# Nanobody changes against holo-[acyl-carrier-protein] synthase

The surface this nanobody covered was mostly helical, with several arginines set among hydrophobic side chains and a few strand residues alongside. It belonged to holo-[acyl-carrier-protein] synthase from Alphaproteobacteria. All structures and binding outcomes here were computed, and none was measured.

Target sequence: MIIGIGTDMTVTARIEASCQRLGNRFLDRIFTSAEQSESITRGSRRMDFLASRFAAKEAVWKAINADRQAVIALNEIEILPDPSGAPKVTLYGSALNVARAKGLKNWQIDISLSDESGLALAFVVFSAP

Starting nanobody: EVQLQASGGGLVQPGGSLRLSCAASGITRSINAMSWYRQAPGKQREVVATILSTGVTIYQDSVEGRFTISRDMAKNTVYLQMNSLKPEDTAVYFCNAEVKSLRLIQYWGQGTQVTVSS

Numbering runs sequentially along each chain, not by an antibody scheme. At the start, the binder's CDR2 lay against target L22, R25, F26 and R29 and reached to F54, E58, W61 and L74. Its framework met target R21, L22 and R25, while CDR1 and CDR3 converged on target R14. Each mutant was built on the best design so far, the incumbent, and compared with it.

## R103E and Q106E

With R103E and Q106E made, recognition of the target was predicted to improve. In CDR3, Q106 had only grazed target R21, whereas E106 formed a salt bridge with it. Position 103 had no lasting contact either way. The bridge was the obvious explanation, although both changes made the binder more negative, which may have suited this arginine-rich surface. This mutant became the incumbent.

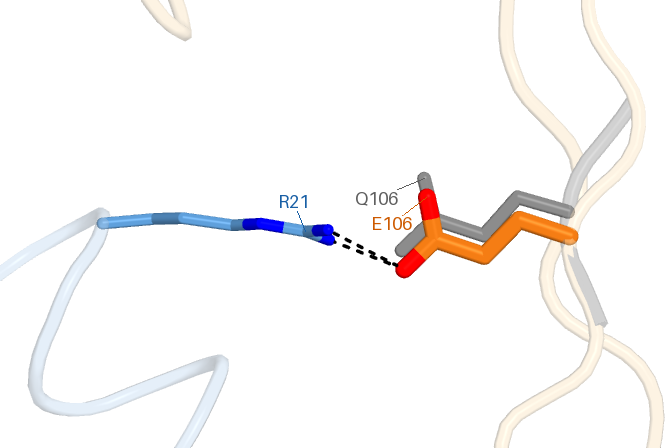
Q106E beside target R21, with the old side chain in gray, the new one in orange and the target in blue. In every panel, a dashed line is a polar contact in that particular model; the discussion ignores those that don't recur across predictions.

## S53A and T54G

The computed binding verdict on S53A with T54G was much worse. In CDR2, S53 had brushed target E58 and T54 had rested on target W61, and neither replacement kept a stable contact. Glycine removes the side chain and makes a loop more flexible, either of which could have hurt. The incumbent stayed.

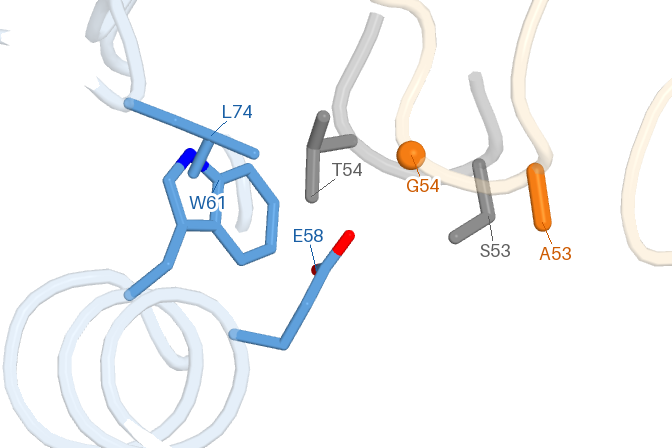
T54G and S53A with target E58, W61 and L74.

## I58N and S101N

The binder was altered by I58N and S101N, and its predicted grip loosened greatly. I58 in CDR2 had nestled among target L22, R25, F26 and R29, while S101 in CDR3 had only skimmed target V11. The mutant could not be placed reliably, leaving no new contacts to read. A polar amide probably suited that greasy patch poorly. Neither change was kept.

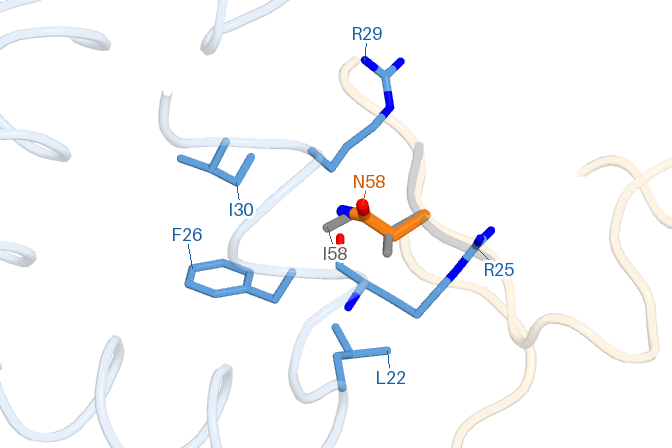
I58N laid onto the incumbent's pose, among target L22, R25, F26, R29 and I30.

## I58H and Y59I

For the I58H and Y59I mutant, modelled affinity was far lower than the incumbent's, and it was dropped. Its binding geometry was also uncertain. Binder Y59 had made a backbone hydrogen bond to target R25, which need not depend on the side chain. Suspicion therefore fell more on the polar histidine ring replacing the well-packed isoleucine.

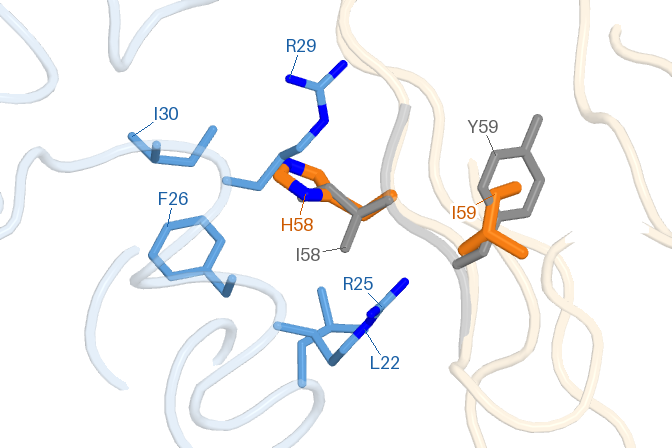
I58H and Y59I superimposed on the incumbent's pose, with target L22, R25, F26, R29 and I30.

## T57V and I58L

Swapped into the incumbent, T57V and I58L left predicted binding about the same. V57 preserved the backbone hydrogen bond to target R29. L58 still lay against target L22, F26 and R29, though no longer R25, and binder L102 picked up target M9. Another aliphatic residue seemed acceptable at 58, but the incumbent stood.

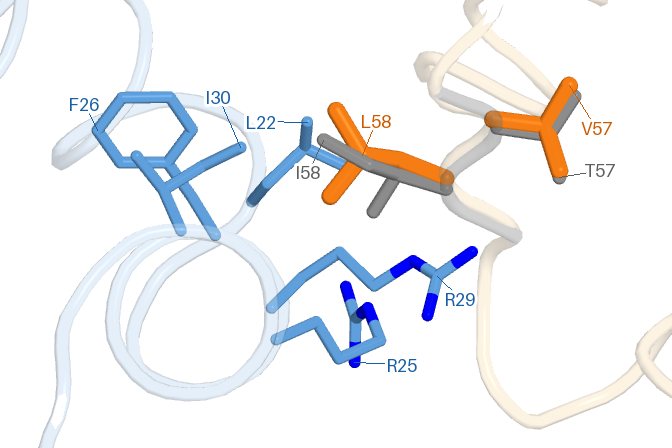
I58L and T57V against target L22, R25, F26, R29 and I30.

## S53R and Y59F

The S53R and Y59F mutant was expected to bind more weakly than the incumbent. Where serine had hardly reached target E58, R53 formed salt bridges with both D8 and E58, but also approached the target's positive K62. F59 kept the backbone bond to target R25, while binder E64 lost its bridge to that arginine. Repulsion and the lost bridge may have outweighed the new pairs. Both changes were discarded.

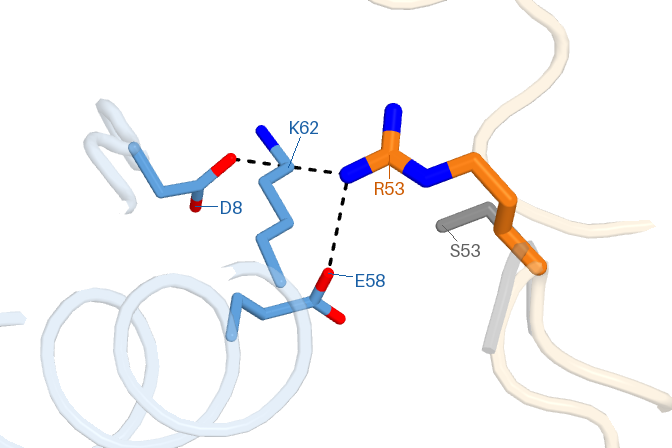
S53R near target D8, E58 and K62.

## T57Q and I58T

Once T57Q and I58T were made, predicted recognition deteriorated sharply, and the incumbent remained. No dependable pose showed what became of the backbone bond from 57 to target R29, or of the packing at 58. Threonine branches like isoleucine but is smaller and polar, so it plausibly covered target L22 and F26 less well.

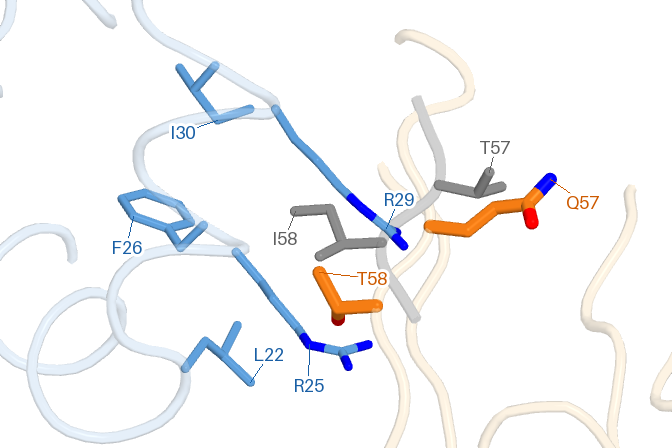
I58T and T57Q placed on the incumbent's pose, with target L22, R25, F26, R29 and I30.

## N32D and E98D

For N32D with E98D, the modelled verdict was worse binding. In CDR1, D32 retained asparagine's packing against target R14 and added a salt bridge. In CDR3, D98 kept glutamate's bridge to R14 but lost its packing. The shorter reach at 98 may have been the cost, although this mutant could not separate the two changes. It was set aside.

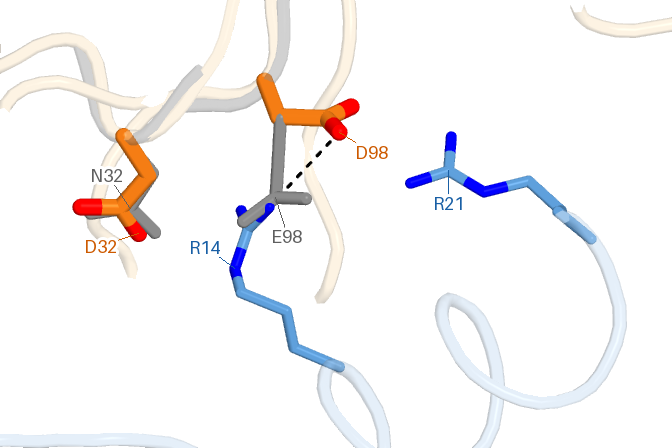
E98D and N32D with target R14 and R21.

## N32Q and I58W

Altering the binder by N32Q and I58W loosened its computed grip considerably. Q32 merely brushed target R14, F54 and E58, giving up the close fit to R14. W58 hydrogen-bonded to the backbone of target L22 and lay against L22, R25 and F26, but no longer R29.

Binder V99 gained a backbone bond to target R14, yet V56 lost its packing with target R29, E98 its packing with R14, and E106 its bridge to R21. The larger side chains may have shifted the whole interface. Neither was retained.

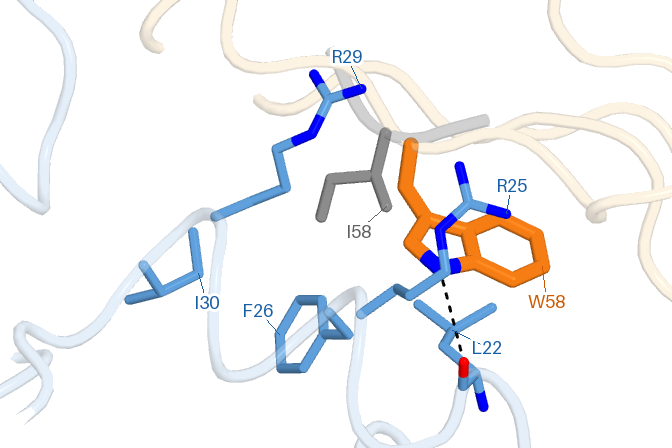
I58W among target L22, R25, F26, R29 and I30.

## S53N and Y59L

With S53N and Y59L, predicted affinity was similar to the incumbent's. N53 made only glancing contacts, adding target R14 and W61 to E58, and binder V56 came away from target R29. L59 maintained the backbone bond to target R25, suggesting that the tyrosine ring was dispensable. The incumbent was unchanged.

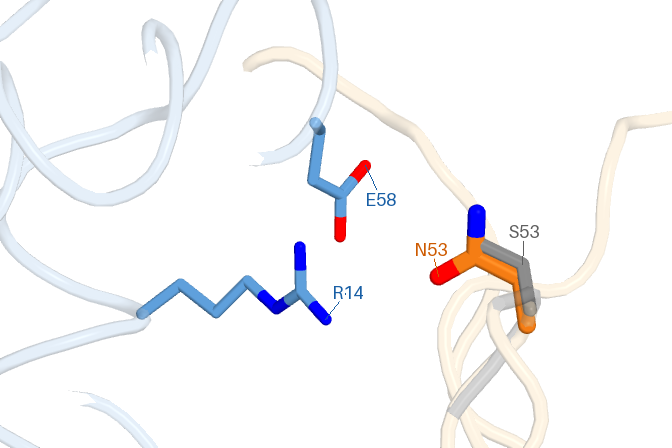
S53N beside target R14 and E58.

## T54I and T57E

Introduced into the incumbent, T54I and T57E impaired modelled binding and were not kept. I54 stayed against target W61 and also reached L74, while E57 preserved the backbone bond to target R29 without forming a salt bridge. These contacts did not explain the decline.

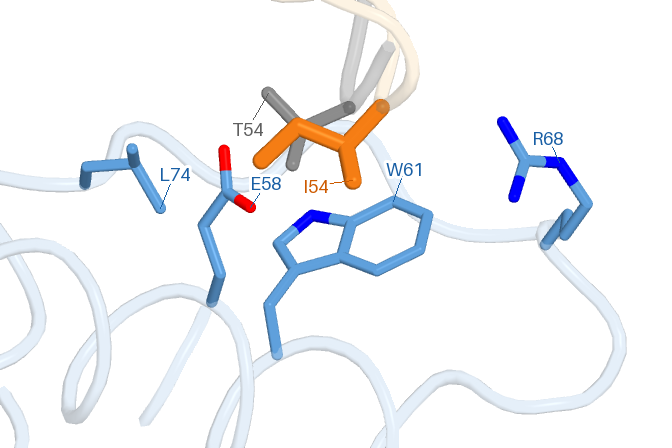
T54I with target E58, W61, R68 and L74.

## T54Y and T57E

The T54Y and T57E mutant was expected to bind far more weakly than the incumbent. Y54 pressed against target E58 as well as W61, and E57 held the backbone bond, but binder V56 lost target L74. Only position 54 differed from the previous mutant, so tyrosine fared worse than isoleucine, perhaps because its bulk displaced CDR2. The incumbent stayed.

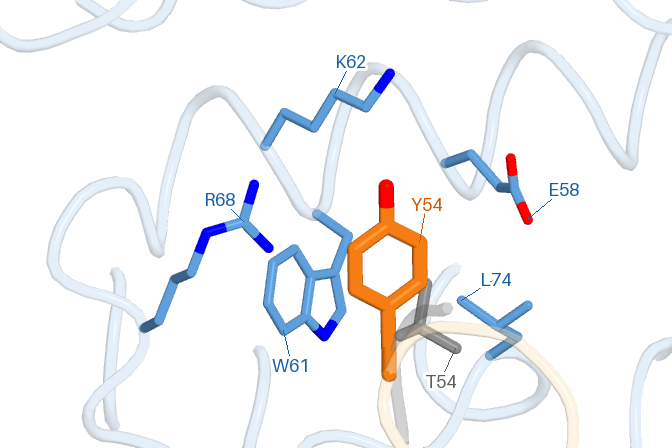
T54Y with target E58, W61, K62, R68 and L74.

## N32D and T50V

With N32D and T50V in place, predicted recognition improved. N32 had simply rested against target R14, and D32 added both a salt bridge and a backbone hydrogen bond. V50 in CDR2 touched target L22 as lightly as threonine had. Elsewhere, binder L102 gained target M9, and E98 lost its packing against target R14.

The new charge pair was a plausible contributor, but N32D had also appeared in a losing mutant with E98D, so the accompanying change mattered. This became the incumbent, carrying N32D, T50V, R103E and Q106E.

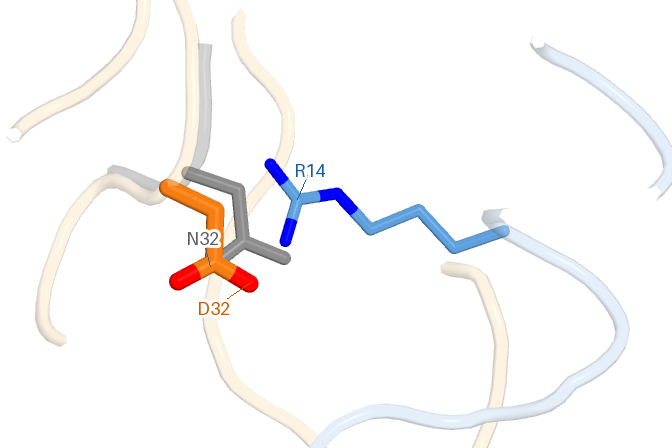
N32D beside target R14.

## V56I and L104M

The predicted verdict on V56I with L104M was weaker binding. I56 in CDR2 added target A73 to R29 and L74, and M104 in CDR3 added target A17 to A13 and R14. However, binder E106 lost its bridge to target R21, which may have been worth more than the extra packing. Both changes were dropped.

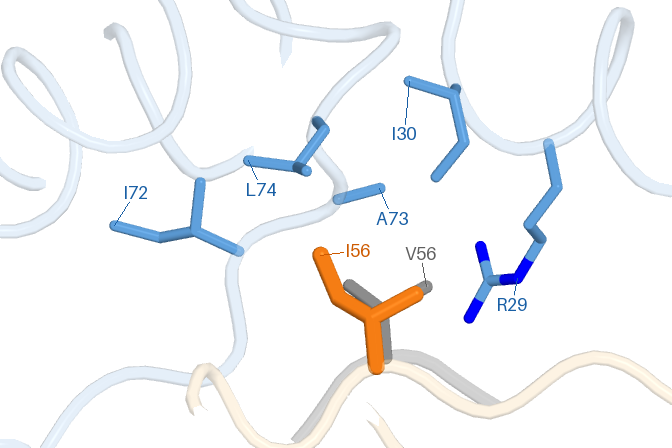
V56I with target R29, I30, I72, A73 and L74.

## D32N and L104T

The binder received D32N and L104T, and its modelled grip loosened. Back as asparagine, residue 32 lay against target R14 without the salt bridge or backbone bond. T104 held neither of leucine's contacts with target A13 and R14. Binder E98 regained its packing against target R14, while L102 lost target M9. Either change could have weakened the hold around R14, and neither was kept.

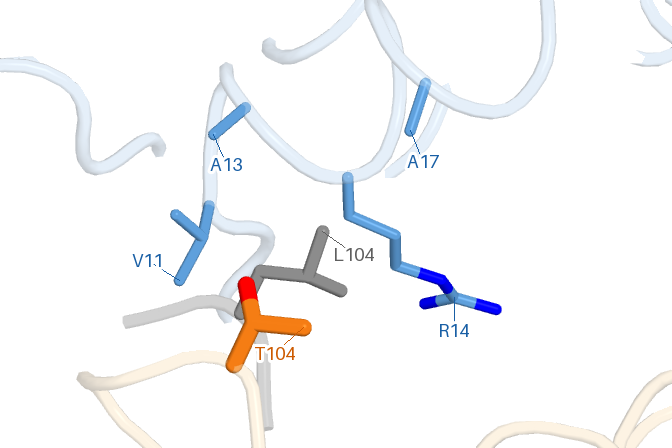
L104T near target V11, A13, R14 and A17.

## K100D and L104G

For K100D with L104G, computed affinity was far below the incumbent's. K100 in CDR3, despite sitting near target R14, had bridged to target D8 and both packed against M9 and hydrogen-bonded to its backbone. Neither D100 nor G104 made a lasting contact. Binder D32 also lost its packing and bridge with target R14, and V56 left target R29. An acid near D8 and the missing leucine probably unseated CDR3, and the mutant was discarded.

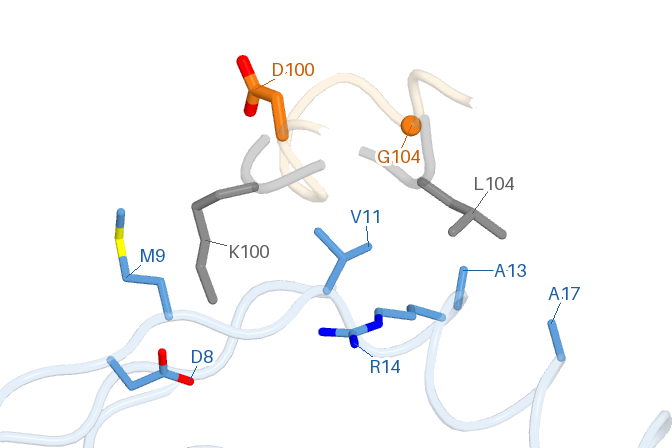
L104G and K100D with target D8, M9, V11, A13, R14 and A17.

## T54L and L104T

Swapped into the incumbent, T54L and L104T severely impaired predicted binding. L54 met target E58 as well as W61, while T104 traded leucine's packing for faint contact with target V11 and A13. Binder K100 moved away from target R14's like charge, but E106 lost its bridge to R21. A greasy side chain against E58 may have compounded the loss at 104. The incumbent stood.

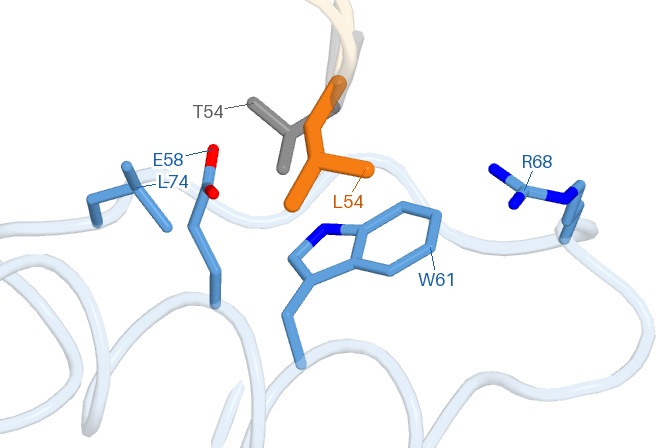
T54L with target E58, W61, R68 and L74.

## The overall best: N32D, T50V, R103E and Q106E

The design with these changes was predicted to bind far better than the start, and its interface was modelled with confidence.

Final sequence: EVQLQASGGGLVQPGGSLRLSCAASGITRSIDAMSWYRQAPGKQREVVAVILSTGVTIYQDSVEGRFTISRDMAKNTVYLQMNSLKPEDTAVYFCNAEVKSLELIEYWGQGTQVTVSS

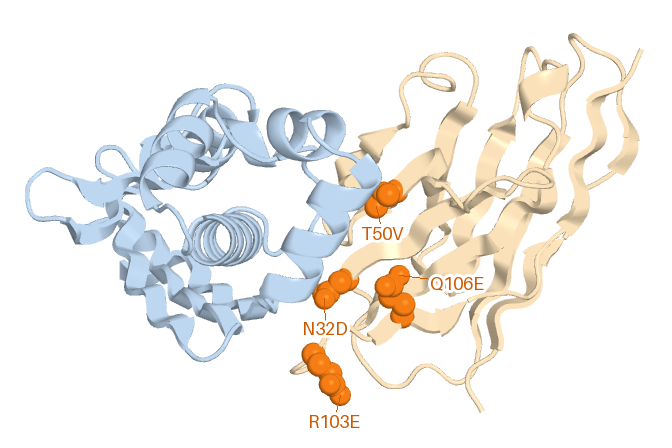
The whole final complex, with the target in pale blue, the binder in pale orange and the side chains changed from the start as orange spheres.

## What this target wanted from a binder

The predictions favored acidic binder residues facing the target's arginines: D32 and E98 at R14, E106 at R21, and the unvaried D61 and E64 at R25. Charge preference seemed local, since the best design kept K100 opposite target D8.

They also favored medium-sized aliphatic side chains, with isoleucine or leucine at binder position 58 against target L22 and F26, leucine at 104 against A13 and R14, and valine at 56 against R29 and L74. No mutant replacing binder T54, beside target W61, matched its incumbent. Binder positions 57 and 59 made backbone bonds and tolerated valine and leucine, respectively.

Because changes came in pairs, these preferences were inferences. On that footing, the predictions argued against polar or bulky residues at 58, glycine or larger side chains at 54, an acid at 100, a trimmed side chain at 104, and new contacts gained at the expense of an existing salt bridge.